# Designing a minibinder against a chalcone isomerase domain protein

This site on a chalcone isomerase domain-containing protein from Burkholderiales mixes exposed hydrophobic side chains with lysines and arginines. A binder has to cover the greasy surface while leaving the charged groups either solvated or paired.

Target sequence: MVAVLALACGPAAAATLEGARFDDTVRLAGSDLRLNGLGLRAVSILKGYVAGLYLTQKAGTGEEAMAAPGPKRVQMRLLIDAPPQVFNKALVSGIRKNASEAELAALRERIDLFESMIDAAGTLRQGDTVDLDYEPARGMTLAVNGKAQPAVVPGADFYNAVLGIFVGPRPVDAKLKSGLLGQ

Starting binder, 70 residues: SEERRKRIANQIRDVLIGLAGLRDAIQALQVIVKYSGSGKVKRQAREGIKFDESKARKLYARLKELKAMQ

Backbone model:
């Protein structure tokens, strides 16, 4: 009956930023998630991507987003091509900004695993959709254009370290953080 | 006074936060220059570096002014 349910839905309500469309709701791991907010990652004049944050409940702070129960998604829409080295360096730099030395030590092997998943996904292209998903029973997954990598990175702490890149105390981009938190 | 000293210290902190942000932006753009396969994207990244370096020079000048007021 999944196909019938999909056909019964008319055009989903959506939000748009920089030409990137984000549905107001998505389904993940048996839960309906709501778009909490969306924002642009720009570095100087270069617009890199638009991201949307999907949660089971509204969050106005990074702490609330991390504490939200159930599955989570950060969906990115690429505005430029990005080789995996660009993504990997942003990942590692972003986690280090928000983590203590003890936290980094606890995350090291899982960071290495996630870097290998990024490498396997290869160069991201303008227009690509990247889903950074959390499923409480499994962990974090990476999908490009709906195709998930087979590896899964366990632990809510790892997903929250990645989520912290976007909405943590020292975010990669303060305007992006504000947008993701609906501000 | 104590209150003036606190205000100047807060302004210095804000400038240092701004400089850290520009350093991070320049580093991100340098990675894009190094690894991008798109000449257009590389050119845009190089222009961004020049722009952010100019902003950083202005913030360093302001930092020197604020430190002299302490």
């Amino acid at each position: 009956m999944v196909a019938v349910l999909a056909l019964a839905c008319g055009p989903a309500a959506a939000a748009t930023l920089e030409g990137a469309r984000f549905d107001d709701t998505v389904r993940l791991a048996g839960s309906d998630l709501r778009l909490n907010g969306l924002g642009l990652r720009a570095v100087s004049i270069l617009k890199g991507y638009v991201a949307g944050l999907y949660l089971t409940q509204k969050a106005g702070t990074g702490e609330e987003a991390m504490a939200a129960p159930g599955p989570k998604r950060v969906q990115m829409r690429l505005l430029i091509d990005a080789p995996p080295q660009v993504f990997n360096k942003a990942l590692v730099s972003g986690i280090r900004k928000n983590a203590s030395e003890a936290e980094l030590a606890a995350l090291r092997e899982r960071i290495d695993l996630f870097e290998s998943m990024i490498d396997a996904a290869g160069t991201l292209r303008q227009g690509d959709t990247v889903d950074l998903d959390y499923e409480p029973a499994r962990g974090m997954t990476l999908a490009v254009n709906g195709k998930a990598q087979p590896a899964v990175v366990p632990g809510a702490d790892f997903y929250n370290a990645v989520l912290g890149i976007f909405v943590g105390p020292r975010p990669v981009d303060a305007k992006l953080k504000s947008g993701l938190l609906g501000q | 006074s104590e209150e003036r000293r606190k205000r100047i210290a807060n302004q210095i902190r804000d400038v240092l936060i701004g400089l850290a942000g520009l350093r991070d932006a320049i580093q991100a753009l340098q990675v894009i220059v190094k690894y991008s396969g798109s000449g257009k994207v590389k050119r845009q990244a190089r222009e961004g570096i020049k722009f952010d370096e100019s902003k950083a020079r202005k913030l360093y000048a302001r930092l020197k002014e604020l430190k002299a007021m302490q």

The binder meets the site with two helices. Each mutant is built on the best design so far, the incumbent, and compared with it. All structures here are models, and every effect on binding is a computed estimate that no experiment has checked.

## Gly48 to Lys, Phe51 to His

Both positions lie in binder helix 2, where Gly48 grazes target Ser44 and Ile45, and Phe51 grazes Ser44. Predicted binding is much weaker, and no reliable pose emerges. Lysine may crowd the target loop, or histidine may disturb the binder's own packing.

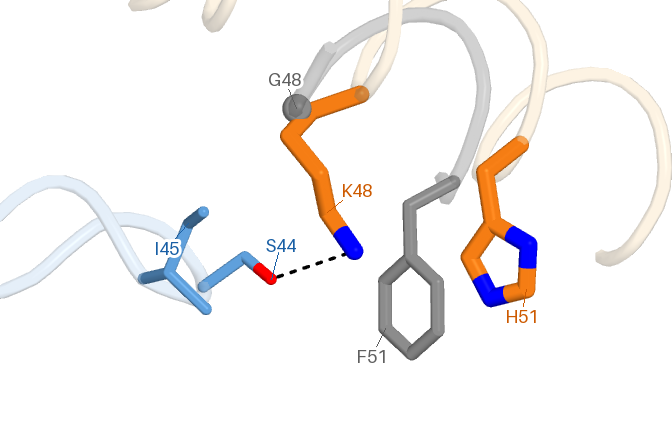
Gly48 to Lys and Phe51 to His near target Ser44 and Ile45, with old side chains gray, new ones orange and target residues blue. Dashes in these pictures mark polar contacts in a single prediction; the text follows the consensus of the predictions, so the two can differ.

## Asp24 to Asn

Asp24, in binder helix 1, forms a salt bridge with target Lys97. Computed binding goes down. Asn24 makes no lasting contact, and since it is similar in size, the missing negative charge is the likely cause.

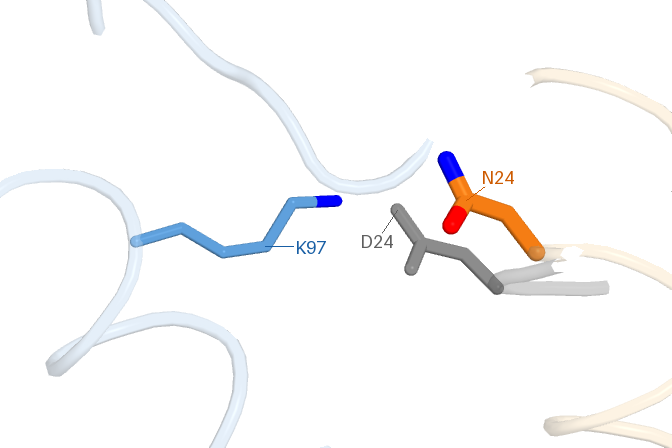
Asp24 to Asn beside target Lys97.

## Tyr35 to His, Asp52 to Glu

Binder Tyr35, in helix 1, rests against target Gln85 and Lys89, while Asp52 in helix 2 brushes target Ser44. The predicted effect is negative. His35 exchanges Lys89 for target Pro83, and Glu52 hydrogen-bonds to Ser44. That bond apparently fails to offset a cost that could come from either mutation.

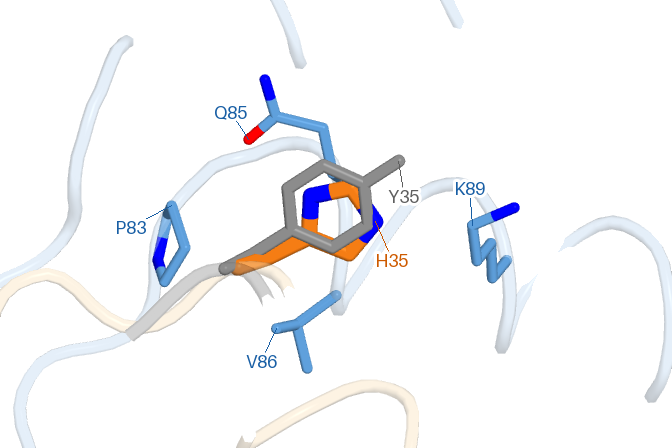
Tyr35 to His among target Pro83, Gln85, Val86 and Lys89.

## Ala25 to Ser, Leu29 to Arg

In binder helix 1, Ala25 just reaches target Val43, and Leu29 covers Val43 and Leu46. The pair is predicted to weaken binding sharply. The mutant has no dependable pose, plausibly because both side chains bring polar groups to a hydrophobic patch.

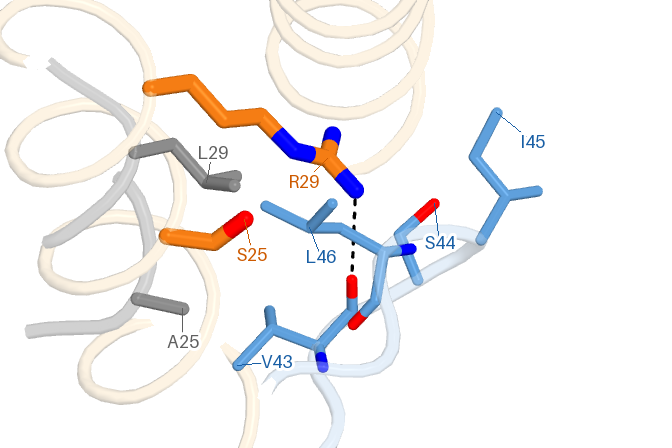
Leu29 to Arg and Ala25 to Ser facing target Val43 through Leu46.

## Ile17 to Tyr, Ala28 to Ile, Tyr35 to Thr

Along binder helix 1, Ile17 has no regular target partner, Ala28 touches target Val43, and Tyr35 lies on target Gln85 and Lys89. Predicted binding is stronger, and this mutant becomes the incumbent.

Tyr17 reaches target Arg170, Ile28 spans target Val43 and Val86, and Thr35 meets target Pro83. Binder Val31 leaves Lys89, while binder Asp24 gains a salt bridge to it and a hydrogen bond to target Ser93. Fuller packing and better charge pairing could both help, but no single mutation can be credited.

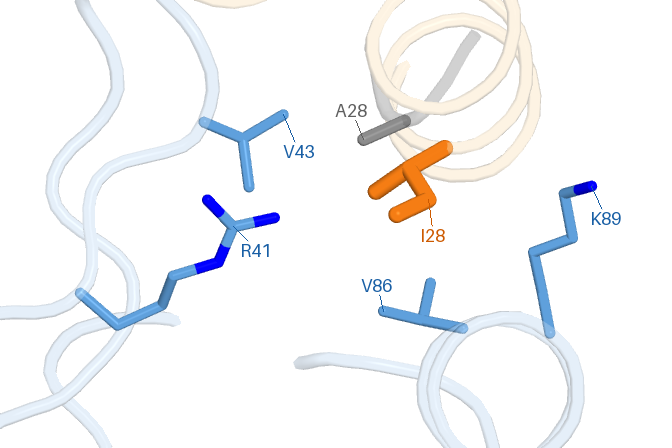
Ala28 to Ile among target Arg41, Val43, Val86 and Lys89.

## Ile28 to Phe, Val41 to Pro

Binder Ile28 sits on target Val43 and Val86, and Val41 in helix 2 touches target Ile80. Computed binding goes down steeply. Phe28 also reaches target Leu46 and Pro41 keeps Ile80, but binder Asp24 loses target Lys89 and Ser93. The ring may displace helix 1, or proline may distort helix 2.

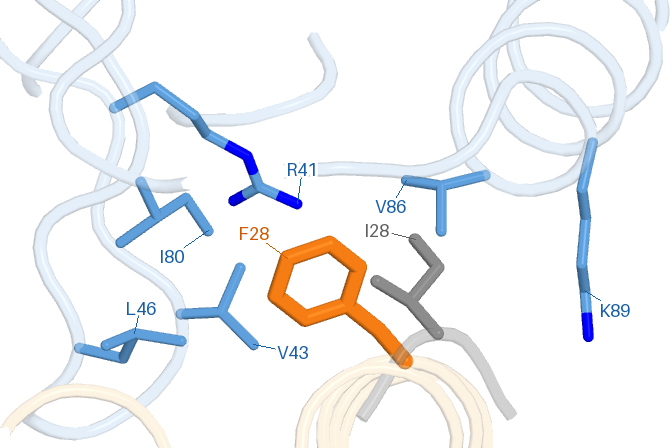
Ile28 to Phe with target Val43, Leu46, Val86 and Lys89 nearby.

## Thr35 to Ile, Phe51 to Ser

Binder Thr35 contacts target Pro83, and Phe51 skims target Ser44 and Ile45. The predicted effect is strongly negative. Ile35 still meets Pro83 and Ser51 still skims Ser44, so the contacts explain little. Phe51 may help support the binder's fold.

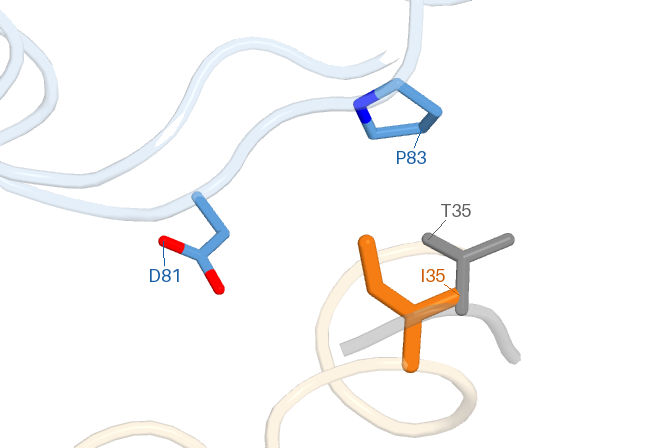
Thr35 to Ile near target Asp81 and Pro83.

## Ala25 to Phe, Leu29 to Trp, Phe51 to Thr

Binder Leu29 lies on target Val43 and Leu46, while Ala25 and Phe51 only lightly touch the target's Val43 to Ile45 stretch. Predicted binding is far weaker, with no trustworthy pose. The new rings may overfill the interface, though removing Phe51 is again a possible cause.

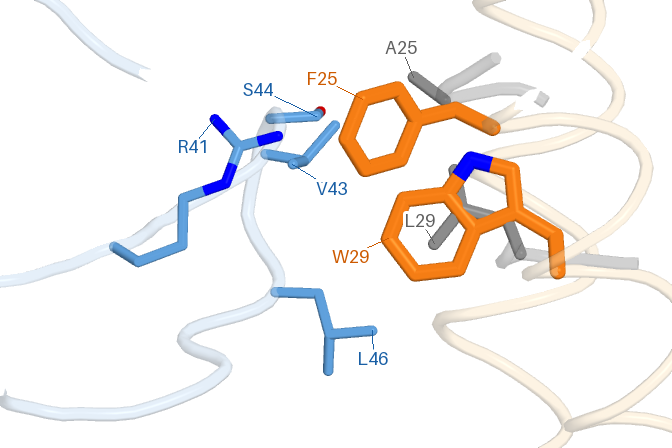
Leu29 to Trp and Ala25 to Phe by target Arg41, Val43, Ser44 and Leu46.

## Arg13 to Ser

Arg13, in binder helix 1, has no consistent target contact. Computed binding is essentially unchanged, and the incumbent keeps its arginine. Ser13 only grazes target Arg170, suggesting a peripheral position.

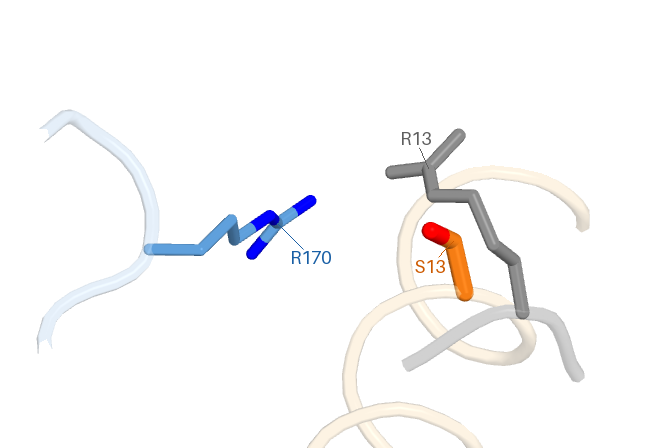
Arg13 to Ser near target Arg170.

## Ile28 to Lys, Leu29 to Gln

Together, binder Ile28 and Leu29 cover target Val43, Val86 and Leu46. The predicted effect is about neutral, and the incumbent stays. However, the mutant docks differently, with neither new residue in stable contact with the target. The result therefore does not show that the original interface accepts polar groups here.

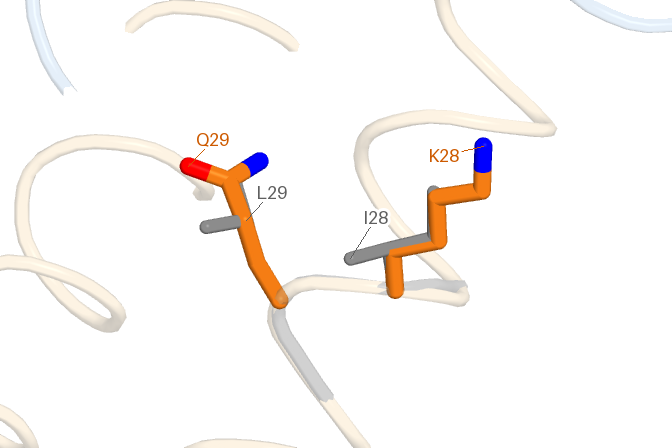
Ile28 to Lys and Leu29 to Gln, with the old binder laid onto the new pose and no target residue close enough to draw.

## Leu29 to Gln, Val41 to Leu

Binder Leu29 touches target Val43 and Leu46, and Val41 touches target Ile80. These mutations are predicted to weaken binding greatly. Gln29 retains only Val43. Leu41 picks up Leu46, but binder Ile32 loses it, and the Asp24 salt bridge to target Lys89 disappears. Either a polar amide or a bulkier Leu41 could upset the hydrophobic cluster.

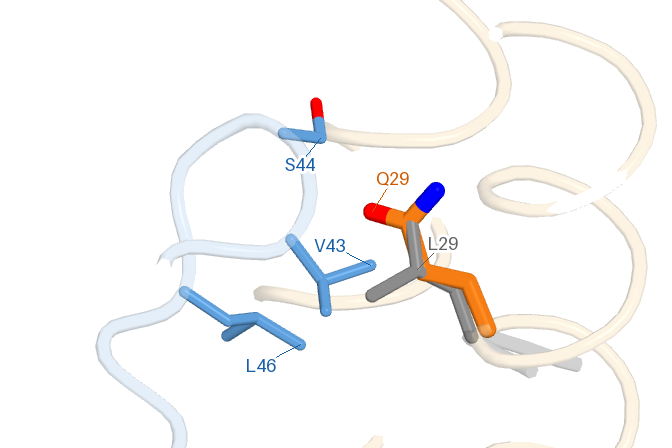
Leu29 to Gln facing target Val43, Ser44 and Leu46.

## Arg23 to Glu, Val31 to Ile

In binder helix 1, Arg23 has no settled target contact, and Val31 meets target Pro83 and Val86. Computed binding goes up, so both mutations enter the incumbent. Ile31 lies against target Gln85 and Val86, and binder Val41 gains target Leu46. Isoleucine may fill the space better, while Glu23, still without a partner, could suit the site's positive charge from a distance.

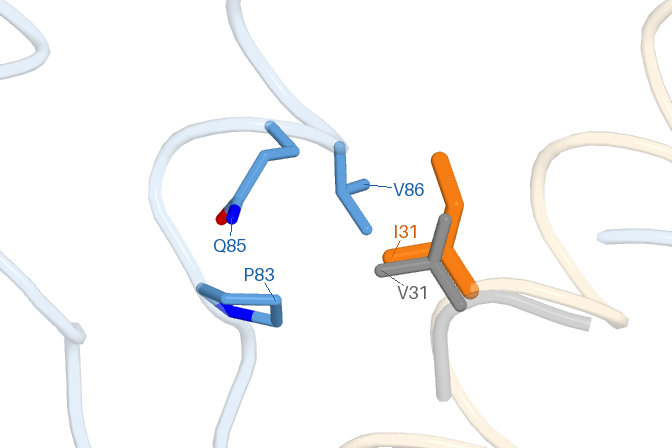
Val31 to Ile beside target Pro83, Gln85 and Val86.

## Ala45 to Val

Ala45, in binder helix 2, is in slight contact with target Leu46. Predicted binding is much weaker. Val45 presses against Leu46, but binder Ile32 and Val41 both lose it. The branched side chain probably acts as a wedge, holding its neighbors off the target.

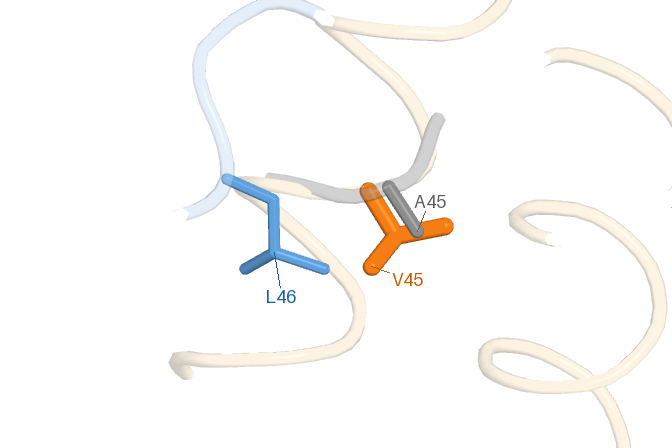
Ala45 to Val next to target Leu46.

## Tyr17 to Trp, Ile28 to Ala

Binder Tyr17 rests on target Arg170, and Ile28 contacts target Val43, Val86 and Lys89. The predicted effect is negative. Trp17 adds target Lys97, but Ala28 hardly reaches Val86, and binder Leu29, Ile32 and Val41 all lose target Leu46. Despite new contacts elsewhere, a hollow at position 28 or a shift forced by tryptophan may loosen the central packing.

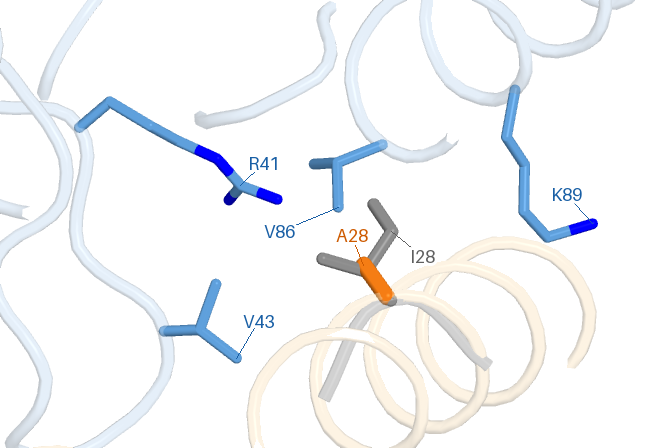
Ile28 to Ala among target Arg41, Val43, Val86 and Lys89.

## Gly21 to Leu

Gly21, in binder helix 1, makes only glancing contact with target Lys97. This mutation is predicted to strengthen binding and joins the incumbent. Leu21 nestles against target Lys97 and Val172. Binder Tyr17 gains contact with Lys97 and a hydrogen bond to the backbone of target Pro171. Leucine likely fills a gap, and it also favors a helix more than glycine does.

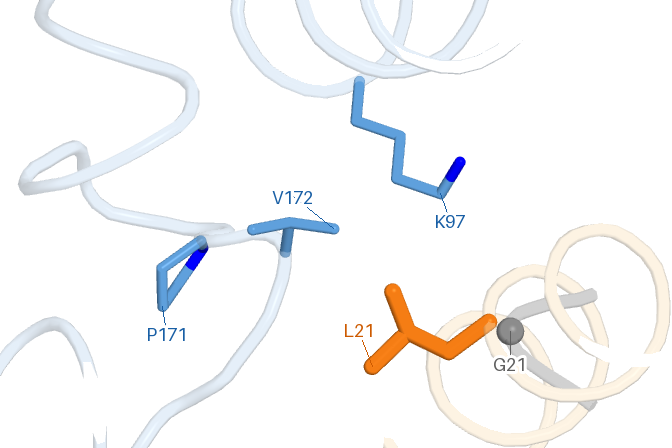
Gly21 to Leu near target Lys97, Pro171 and Val172.

## Ile28 to Leu, Ile32 to Pro

Binder Ile28 touches target Val43, Val86 and Lys89, and Ile32, a helical turn away, touches target Leu46. Computed binding goes down drastically, and no credible pose remains. Proline lacks the backbone NH needed to continue a helix, making it the likelier cause, though Leu28 is not tested alone.

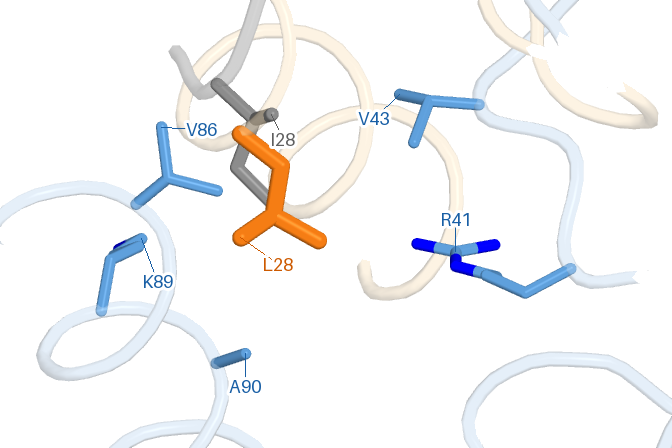
Ile28 to Leu, with the mutant laid onto the earlier pose near target Val43, Val86 and Lys89.

## The resulting design

The best design is the Gly21 to Leu mutant, which also carries Tyr17, Glu23, Ile28, Ile31 and Thr35. Its predicted binding is far stronger than that of the starting binder, and its interface is modeled with confidence.

Final sequence: SEERRKRIANQIRDVLYGLALLEDAIQILQIIVKTSGSGKVKRQAREGIKFDESKARKLYARLKELKAMQ

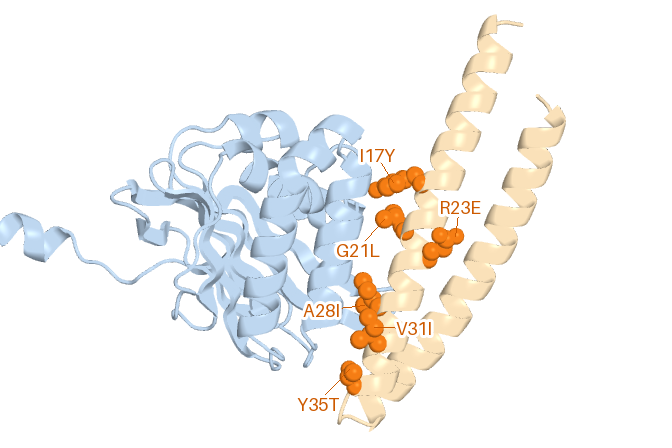
The final complex, with the target pale blue, the binder pale orange and side chains that differ from the start as orange spheres.

## What this target wants

The predictions favor medium-sized aliphatic side chains at the center. Binder Ile28, Leu29, Ile31 and Ile32 cover target Val43, Leu46 and Val86, with Val41 adding contact from helix 2.

Around that center, the models favor a carboxylate at binder position 24, pairing with target Lys89 and Lys97, and a leucine at 21 against target Lys97 and Val172. Single mutations support both choices. Tyr17 against target Arg170 and Thr35 against target Pro83 also appear suitable, though their evidence comes from combined changes.

The predictions argue against neutralizing Asp24 or enlarging Ala45. Less certainly, they disfavor polar groups or large rings at binder positions 28 and 29, proline in the interface helices, and replacing Phe51. An added contact is a poor guide by itself, since several mutants with weaker predicted binding gain one while neighboring residues lose theirs.